# Editing a nanobody against a helix-turn-helix domain containing protein

Target, a helix-turn-helix domain containing protein (possibly one domain of it): MKTQTSQNERILRHLRTAGSITWVEASDSYGVRSLTRRIRDLRDLGHQIIAETKAHKVTGQRYVRYHLVESPAQRAAA

Starting nanobody, numbered sequentially along the chain: QVKLEESGGGLVQAGRSLRLSCAASEHFLDYSPMGWFRQAPGKERESVAVISASGDGTSYADSVKGRFTISRDNAKKTLYLQMNSLKPEDTAVYYCAAYDLSYRGWVSWGQGTQVTVSS

Structure prediction before any mutation:
């Protein structure tokens, strides 16, 4: 819990591999207690991440899924 | 693929507002995050705003936060960008684009609409 940078790296790797993450996935897979803070840190580093509010199909409970949106290819400046 | 057509650009004085629209030709855009990008002459294309498929998740470039608002109407297959408090630095060609979550890339682009802000 004290390695904030390590948690950011784990969340970013998950996002790059799977494309998205929820609080439950972050907690179960990486022990992350505050996904919202990790997402803020990643956004501050320039990663484009959008949050989508969803409802659980059975319970109706709302949750957030965060999607990593890759930047389009950029030409190198001359 | 999906055709995107921007409209609403033009010449406007600093401090005023414009609203851009982007019409889509295909139904499956309901599943796609969408975004507005801009490119000024001699500069790289930059992200301005991105919106989730449902419309309730947004992300903005720091240079436009508080002034620009992205929204979408999925029933009309239309994306919007409300641009308030325009500055000469906002002068650019504005493009709308659709993101494919499975491919994880921007796969469809409009032709662009020119926005020119004079002081």
């Amino acid at each position: 819990m004290k390695t904030q940078t390590s948690q950011n790296e784990r969340i970013l790797r998950h996002l790059r591999t799977a494309g998205s993450i929820t609080w439950v996935e972050a907690s179960d897979s990486y022990g992350v207690r505050s996904l919202t803070r990790r997402i803020r840190d990643l956004r501050d580093l320039g990663h484009q991440i959008i949050a989508e509010t969803k409802a659980h199909k059975v319970t109706g409970q709302r949750y957030v899924r965060y999607h990593l949106v890759e930047s389009p290819a950029q030409r190198a400046a001359a | 693929q999906v055709k995107l057509e921007e409209s609403g650009g033009g010449l406007v004085q600093a401090g005023r507002s414009l609203r851009l629209s982007c019409a889509a030709s295909e139904h499956f855009l309901d599943y796609s995050p969408m975004g507005w990008f801009r490119q000024a002459p001699g500069k790289e294309r930059e992200s301005v705003a991105v919106i989730s498929a449902s419309g309730d998740g947004t992300s903005y470039a720091d240079s436009v936060k508080g002034r620009f608002t992205i929204s979408r109407d999925n029933a009309k297959k239309t994306l919007y960008l409300q641009m308030n408090s325009l500055k000469p630095e906002d002068t650019a060609v504005y493009y709308c684009a659709a993101y494919d979550l499975s491919y994880r890339g921007w796969v469809s682009w409009g032709q662009g609409t020119q926005v020119t802000v004079s002081s």

Every structure here is computed rather than measured, so read each effect on binding as a prediction.

## 1. P33T

The P33T variant is predicted to engage the target more strongly than the starting design does. With proline at this CDR1 position, the binder has no reliable pose; with threonine it finds one, and T33 grazes target V69. So light a contact hardly explains the gain, which may owe more to freeing the backbone from proline's ring. This variant becomes the incumbent.

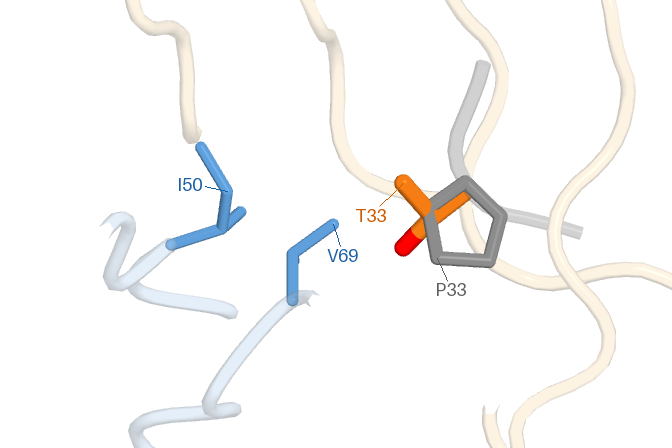
P33T near target I50 and V69, with the old side chain gray, the new one orange and target residues blue. These views use one predicted model apiece and draw its polar contacts as dashes; the text goes by what most predictions agree on, which may be fewer bonds.

## 2. A53S, G57D, S59T

All told, the variant with A53S, G57D and S59T is predicted to bind far more strongly. In CDR2, A53 only brushed target E52, whereas S53 hydrogen-bonds to it through both side chain and backbone. G57 skimmed target I50 and A51; D57 packs against both, hydrogen-bonds to the A51 backbone and forms a salt bridge with target R43. Position 59 stays in light contact.

Elsewhere, binder T33 gains a hydrogen bond to target E52, while binder F37 and Y99 lose contact with target P72 and E70, respectively. Pairing the target's charged groups plausibly drives the gain, though no single edit can take the credit. All three carry forward.

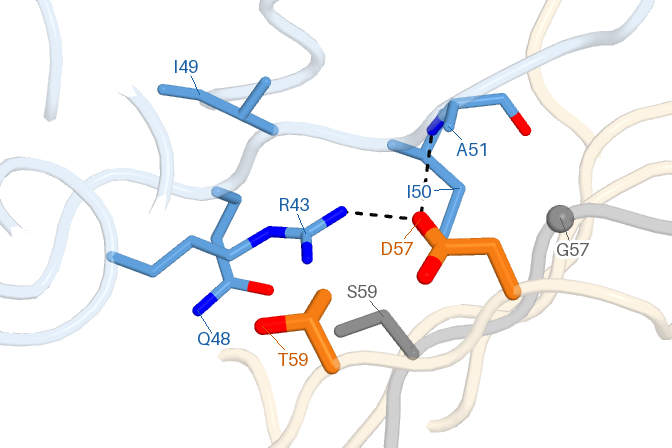
G57D and S59T beside target R43, Q48, I49, I50 and A51.

## 3. T59S

If the binder undergoes T59S, its complex is expected to form about as readily as the incumbent's. Both residues lightly touch target Q48, I49 and I50, and serine gives up only a faint contact with target R43. Threonine's methyl group therefore seems dispensable. The incumbent keeps T59.

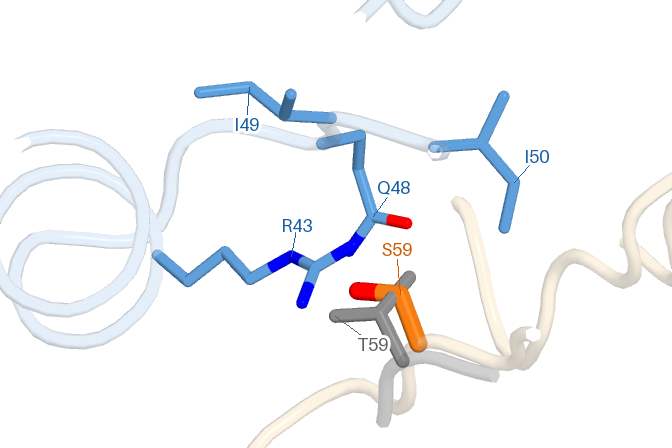
T59S beside target R43, Q48, I49 and I50.

## 4. T33K

For T33K, the predicted outcome is a large loss of affinity. Binder T33 packs on target I50 and hydrogen-bonds to E52, but with lysine no dependable pose emerges. A positive charge might seem a good match for glutamate, yet the long side chain probably cannot fit so close to the target's strand. T33 stays.

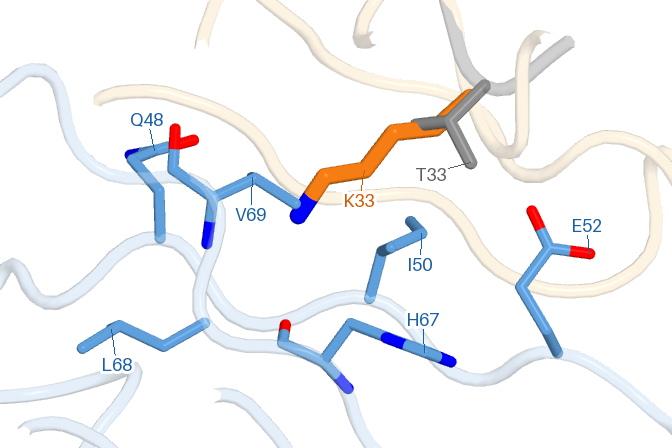
T33K laid onto the incumbent's pose, near target I50, E52, H67 and V69.

## 5. T33R, T58N, L101T

The variant with T33R, T58N and L101T is modelled as engaging the target far less strongly than the incumbent does. It has no convincing pose. The edits disturb binder T33's bond to target E52, T58's light touch on target I50, and the packing of CDR3 residue L101 on target H67. Arginine may crowd position 33 as lysine seemed to, but the other edits could contribute. None is kept.

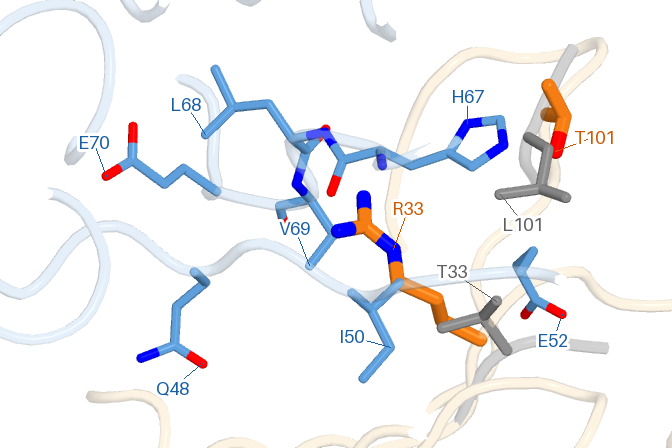
T33R and L101T laid onto the incumbent's pose, near target I50, E52 and H67.

## 6. Y99K

On balance, the Y99K variant is predicted to bind more weakly. In CDR3, Y99 packs on target V69 and hydrogen-bonds to the target L68 backbone. Lysine retains that bond but trades V69 for packing and a hydrogen bond with target H67.

The pose shifts: binder E44 gains a salt bridge to target R75, while binder S47, L101 and R104 lose their packing on target Q48, H67 and G19. The aromatic ring may help seat the whole interface, and Y99 stays.

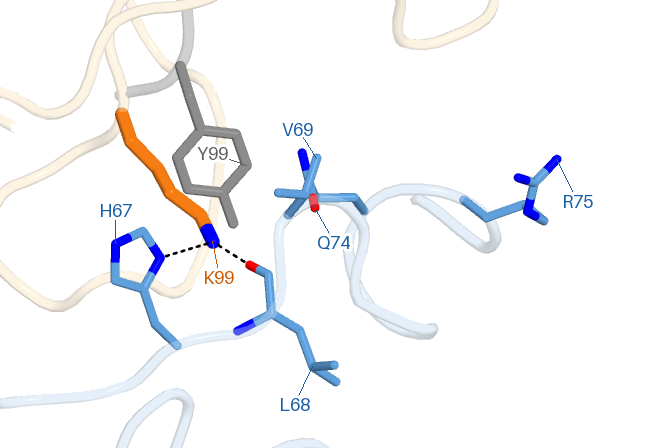
Y99K beside target H67, L68 and V69.

## 7. T33I, I51V, D57S

If the binder takes on T33I, I51V and D57S, the complex is expected to form less readily. Binder I33 packs on target I50, E52 and H67 but cannot donate threonine's hydrogen bond. V51 grazes target I50 just as I51 did. S57 keeps aspartate's packing and its bond to the target A51 backbone, but loses the salt bridge to R43. Either missing polar interaction could account for the decline, and the incumbent stands.

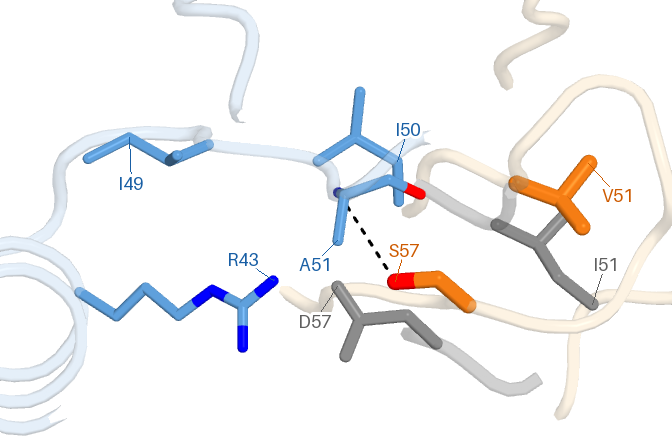
D57S and I51V beside target R43, I49, I50 and A51.

## 8. V50W

V50W brings a large predicted loss of affinity. Binder V50, in CDR2, packs against target I50, a natural pairing of two branched hydrocarbon side chains. With tryptophan the binder has no trustworthy pose, suggesting that there is too little room for its double ring. V50 remains.

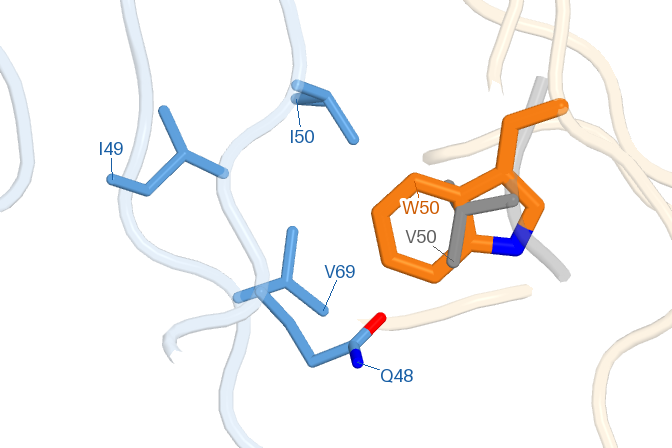
V50W near target Q48, I49, I50 and V69.

## 9. D57Y, L101S, W106L

The variant with D57Y, L101S and W106L is predicted to engage the target far less strongly than the incumbent does. No reliable pose is found. Tyrosine removes the charge that pairs with target R43, and serine offers less surface to target H67. Leucine replaces CDR3's W106, which packs on target V69 and bonds to its backbone. With three contact sites altered together, the cause cannot be singled out. The edits are dropped.

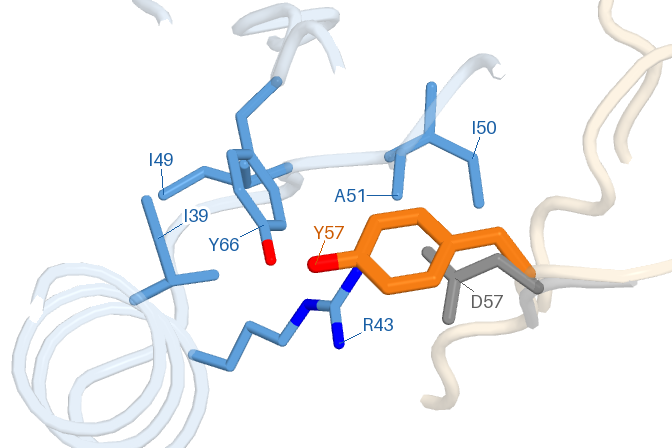
D57Y laid onto the incumbent's pose, near target R43, I50 and A51.

## 10. S52N, L101P

Overall, the variant with S52N and L101P is modelled as binding about as well as the incumbent. Binder S52 only brushes the target's strand, whereas N52 packs on target I50 and E52 and hydrogen-bonds to the A51 backbone. P101 packs on target H67, as leucine does. Meanwhile, binder S47 loses its packing on target Q48, and binder W106 moves its hydrogen bond from the backbone of target V69 to that of E70. Gains and losses may cancel, and the incumbent is unchanged.

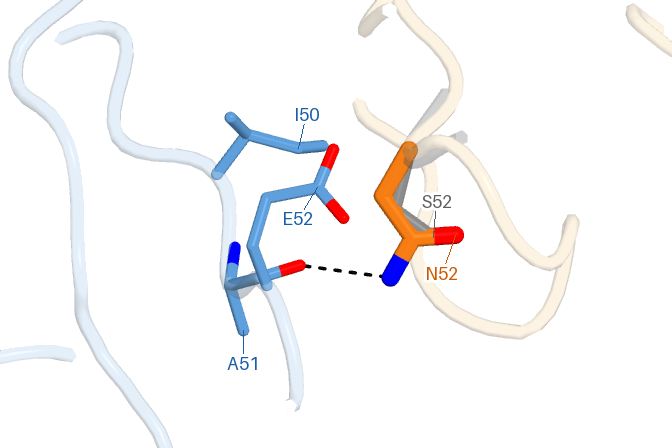
S52N beside target I50, A51 and E52.

## 11. I51M, D57Y

If the binder undergoes I51M and D57Y, its complex is expected to form far less readily. Again there is no dependable pose. Binder I51 makes only glancing contact with target I50, while D57 supplies packing, a hydrogen bond and a salt bridge. That makes the bulky, uncharged tyrosine the likelier cause, although methionine could disturb the binder's own packing. Neither edit is kept.

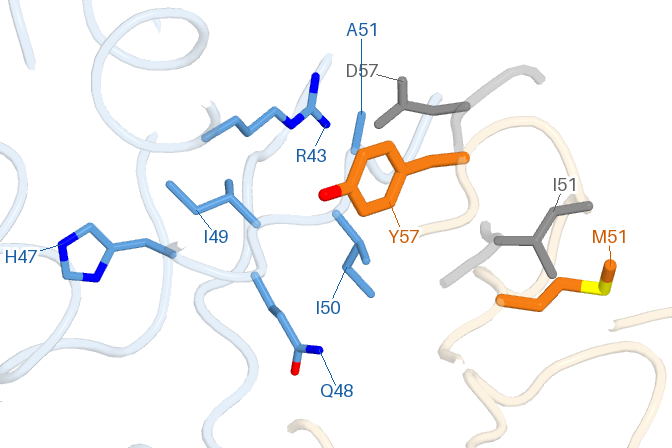
D57Y and I51M near target R43, I50 and A51.

## 12. T33S

For T33S, the predicted outcome is a loss of affinity. Serine preserves the hydrogen bond to target E52 but no longer packs on target I50. Binder S47's packing on target Q48 and Y99's bond to the target L68 backbone also disappear. The methyl group that seemed dispensable at position 59 appears useful here, so T33 stays.

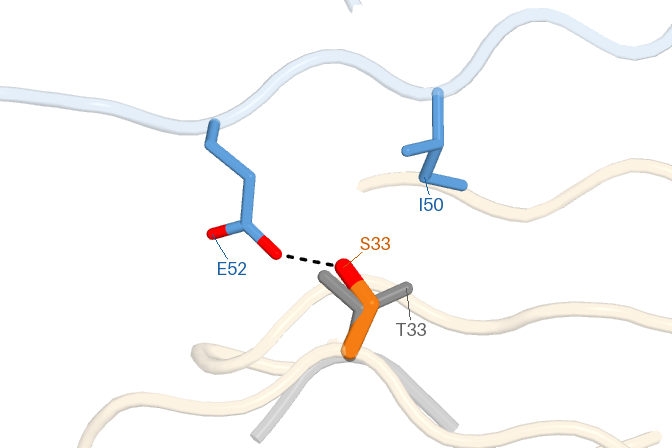
T33S beside target I50 and E52.

## 13. D57M, L101Y

The variant with D57M and L101Y is computed to engage the target far less strongly than the incumbent does. It yields no convincing pose. Methionine cannot form a salt bridge with target R43, and tyrosine puts a larger ring where leucine meets target H67. Since a variant carrying S57 kept its pose without that bridge, added bulk at either site may matter too. The incumbent stands.

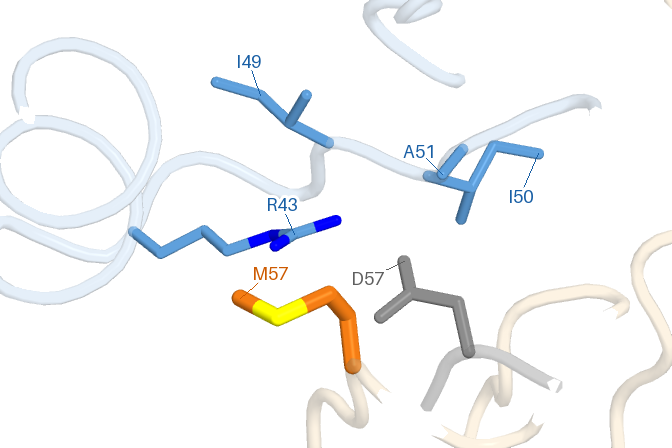
D57M near target R43, I49, I50 and A51.

## 14. S32L, G105R

All told, the variant with S32L and G105R is predicted to bind more strongly. Neither position, in CDR1 and CDR3 respectively, holds a steady target contact before or after. Instead, binder F37 regains packing on target P72, and binder Y99 again packs on target E70 and bonds to its backbone. Binder S47's packing on target Q48 and W106's bond to the target V69 backbone are lost.

The effect seems indirect, perhaps a change in how the loops sit, and cannot be assigned to either edit. Both carry forward into the new incumbent.

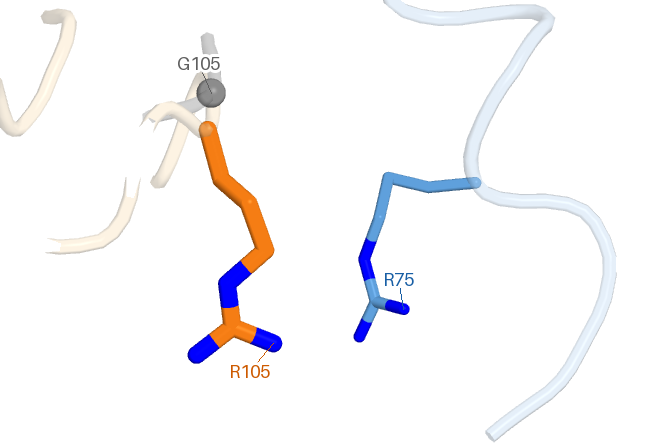
G105R with target R75.

## 15. T33I, S52N, L101V

If the binder takes on T33I, S52N and L101V, the complex is expected to form about as readily. Binder I33 exchanges the hydrogen bond to target E52 for packing on I50, E52 and H67. N52 adds a bond to the target A51 backbone, and V101 keeps target H67 but loses E52. Binder Y99 lets go of target E70, while binder R104 gains packing on target A18 and loses its bond to the R16 backbone.

The trades appear to balance, so a hydroxyl at position 33 is not essential in this combination. The incumbent stays.

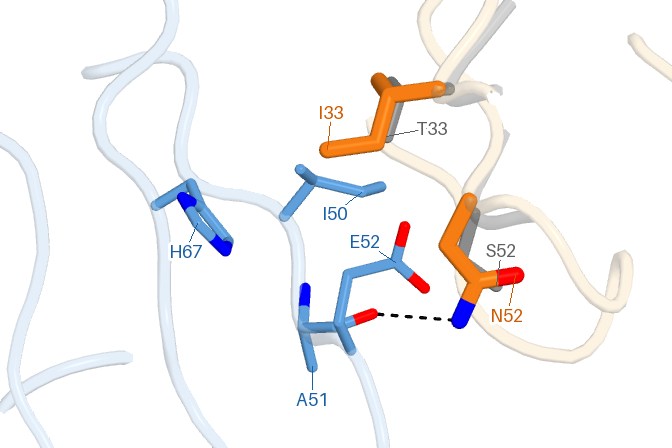
T33I and S52N beside target I50, A51, E52 and H67.

## 16. Y99K, L101Y, R104K

Together, Y99K, L101Y and R104K bring a large predicted loss of affinity. No reliable pose remains. In the incumbent's CDR3, Y99 packs on target V69 and E70, and L101 on target E52 and H67. R104 hydrogen-bonds to the backbones of target R16 and T17, packs on G19 and forms a salt bridge with E70. Lysine keeps the charge but lacks arginine's broad array of hydrogen-bond donors. Y99K was already unfavorable alone in the previous incumbent, so the other edits' shares are unclear. None is kept.

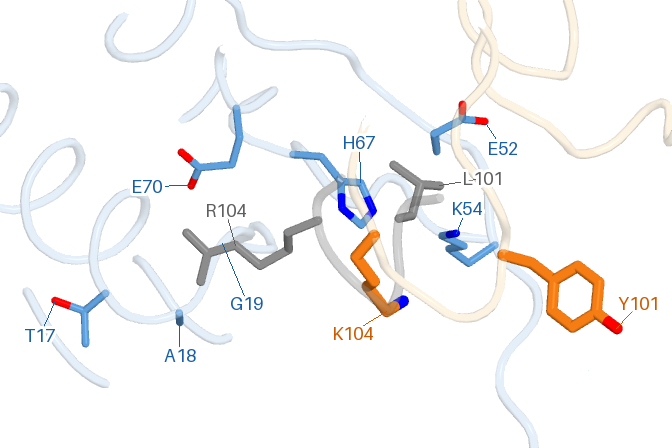
L101Y and R104K laid onto the incumbent's pose, near target T17, G19, E52, H67 and E70.

## The final design and what the predictions favor

The best design is variant 14, carrying S32L, P33T, A53S, G57D, S59T and G105R. It is predicted to bind far more strongly than the start, with moderate confidence in its interface.

Final sequence: QVKLEESGGGLVQAGRSLRLSCAASEHFLDYLTMGWFRQAPGKERESVAVISSSGDDTTYADSVKGRFTISRDNAKKTLYLQMNSLKPEDTAVYYCAAYDLSYRRWVSWGQGTQVTVSS

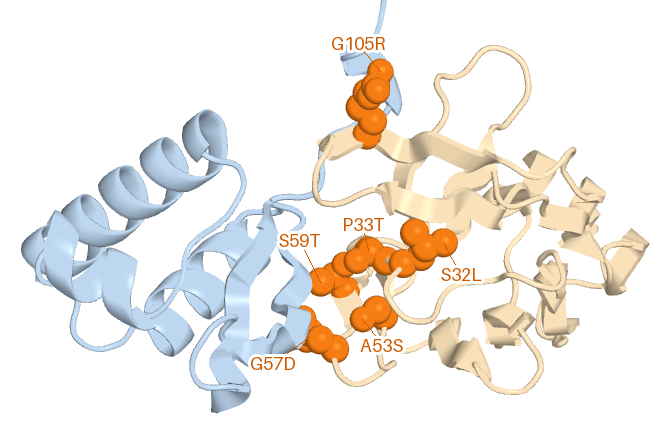
The whole final complex, with the target pale blue, the binder pale orange and side chains that differ from the start as orange spheres.

Along the target's I50–E52 strand, the predictions favor compact side chains. Binder T33 and S53 offer hydroxyls to target E52, V50 and S52 pack on target I50, and D57 pairs with target R43 while bonding to the A51 backbone. Binder S47 and T59 hydrogen-bond to target Q48.

Around target V69, E70 and P72, the modelled interface relies on aromatic binder residues: Y99, W106 and the framework's F37 and W109, of which only Y99 was edited alone. Binder R104 links target E70 to the R16 and T17 backbones. Against target H67, binder position 101 appears to suit a modest nonpolar residue, with leucine, valine and proline all accommodated.

The predictions argue against long positive side chains at binder position 33, tryptophan at 50, lysine at 99 and, from combined edits only, bulky uncharged residues at 57 or tyrosine at 101. They also favor keeping L32 and R105 as a pair, although neither steadily touches the target.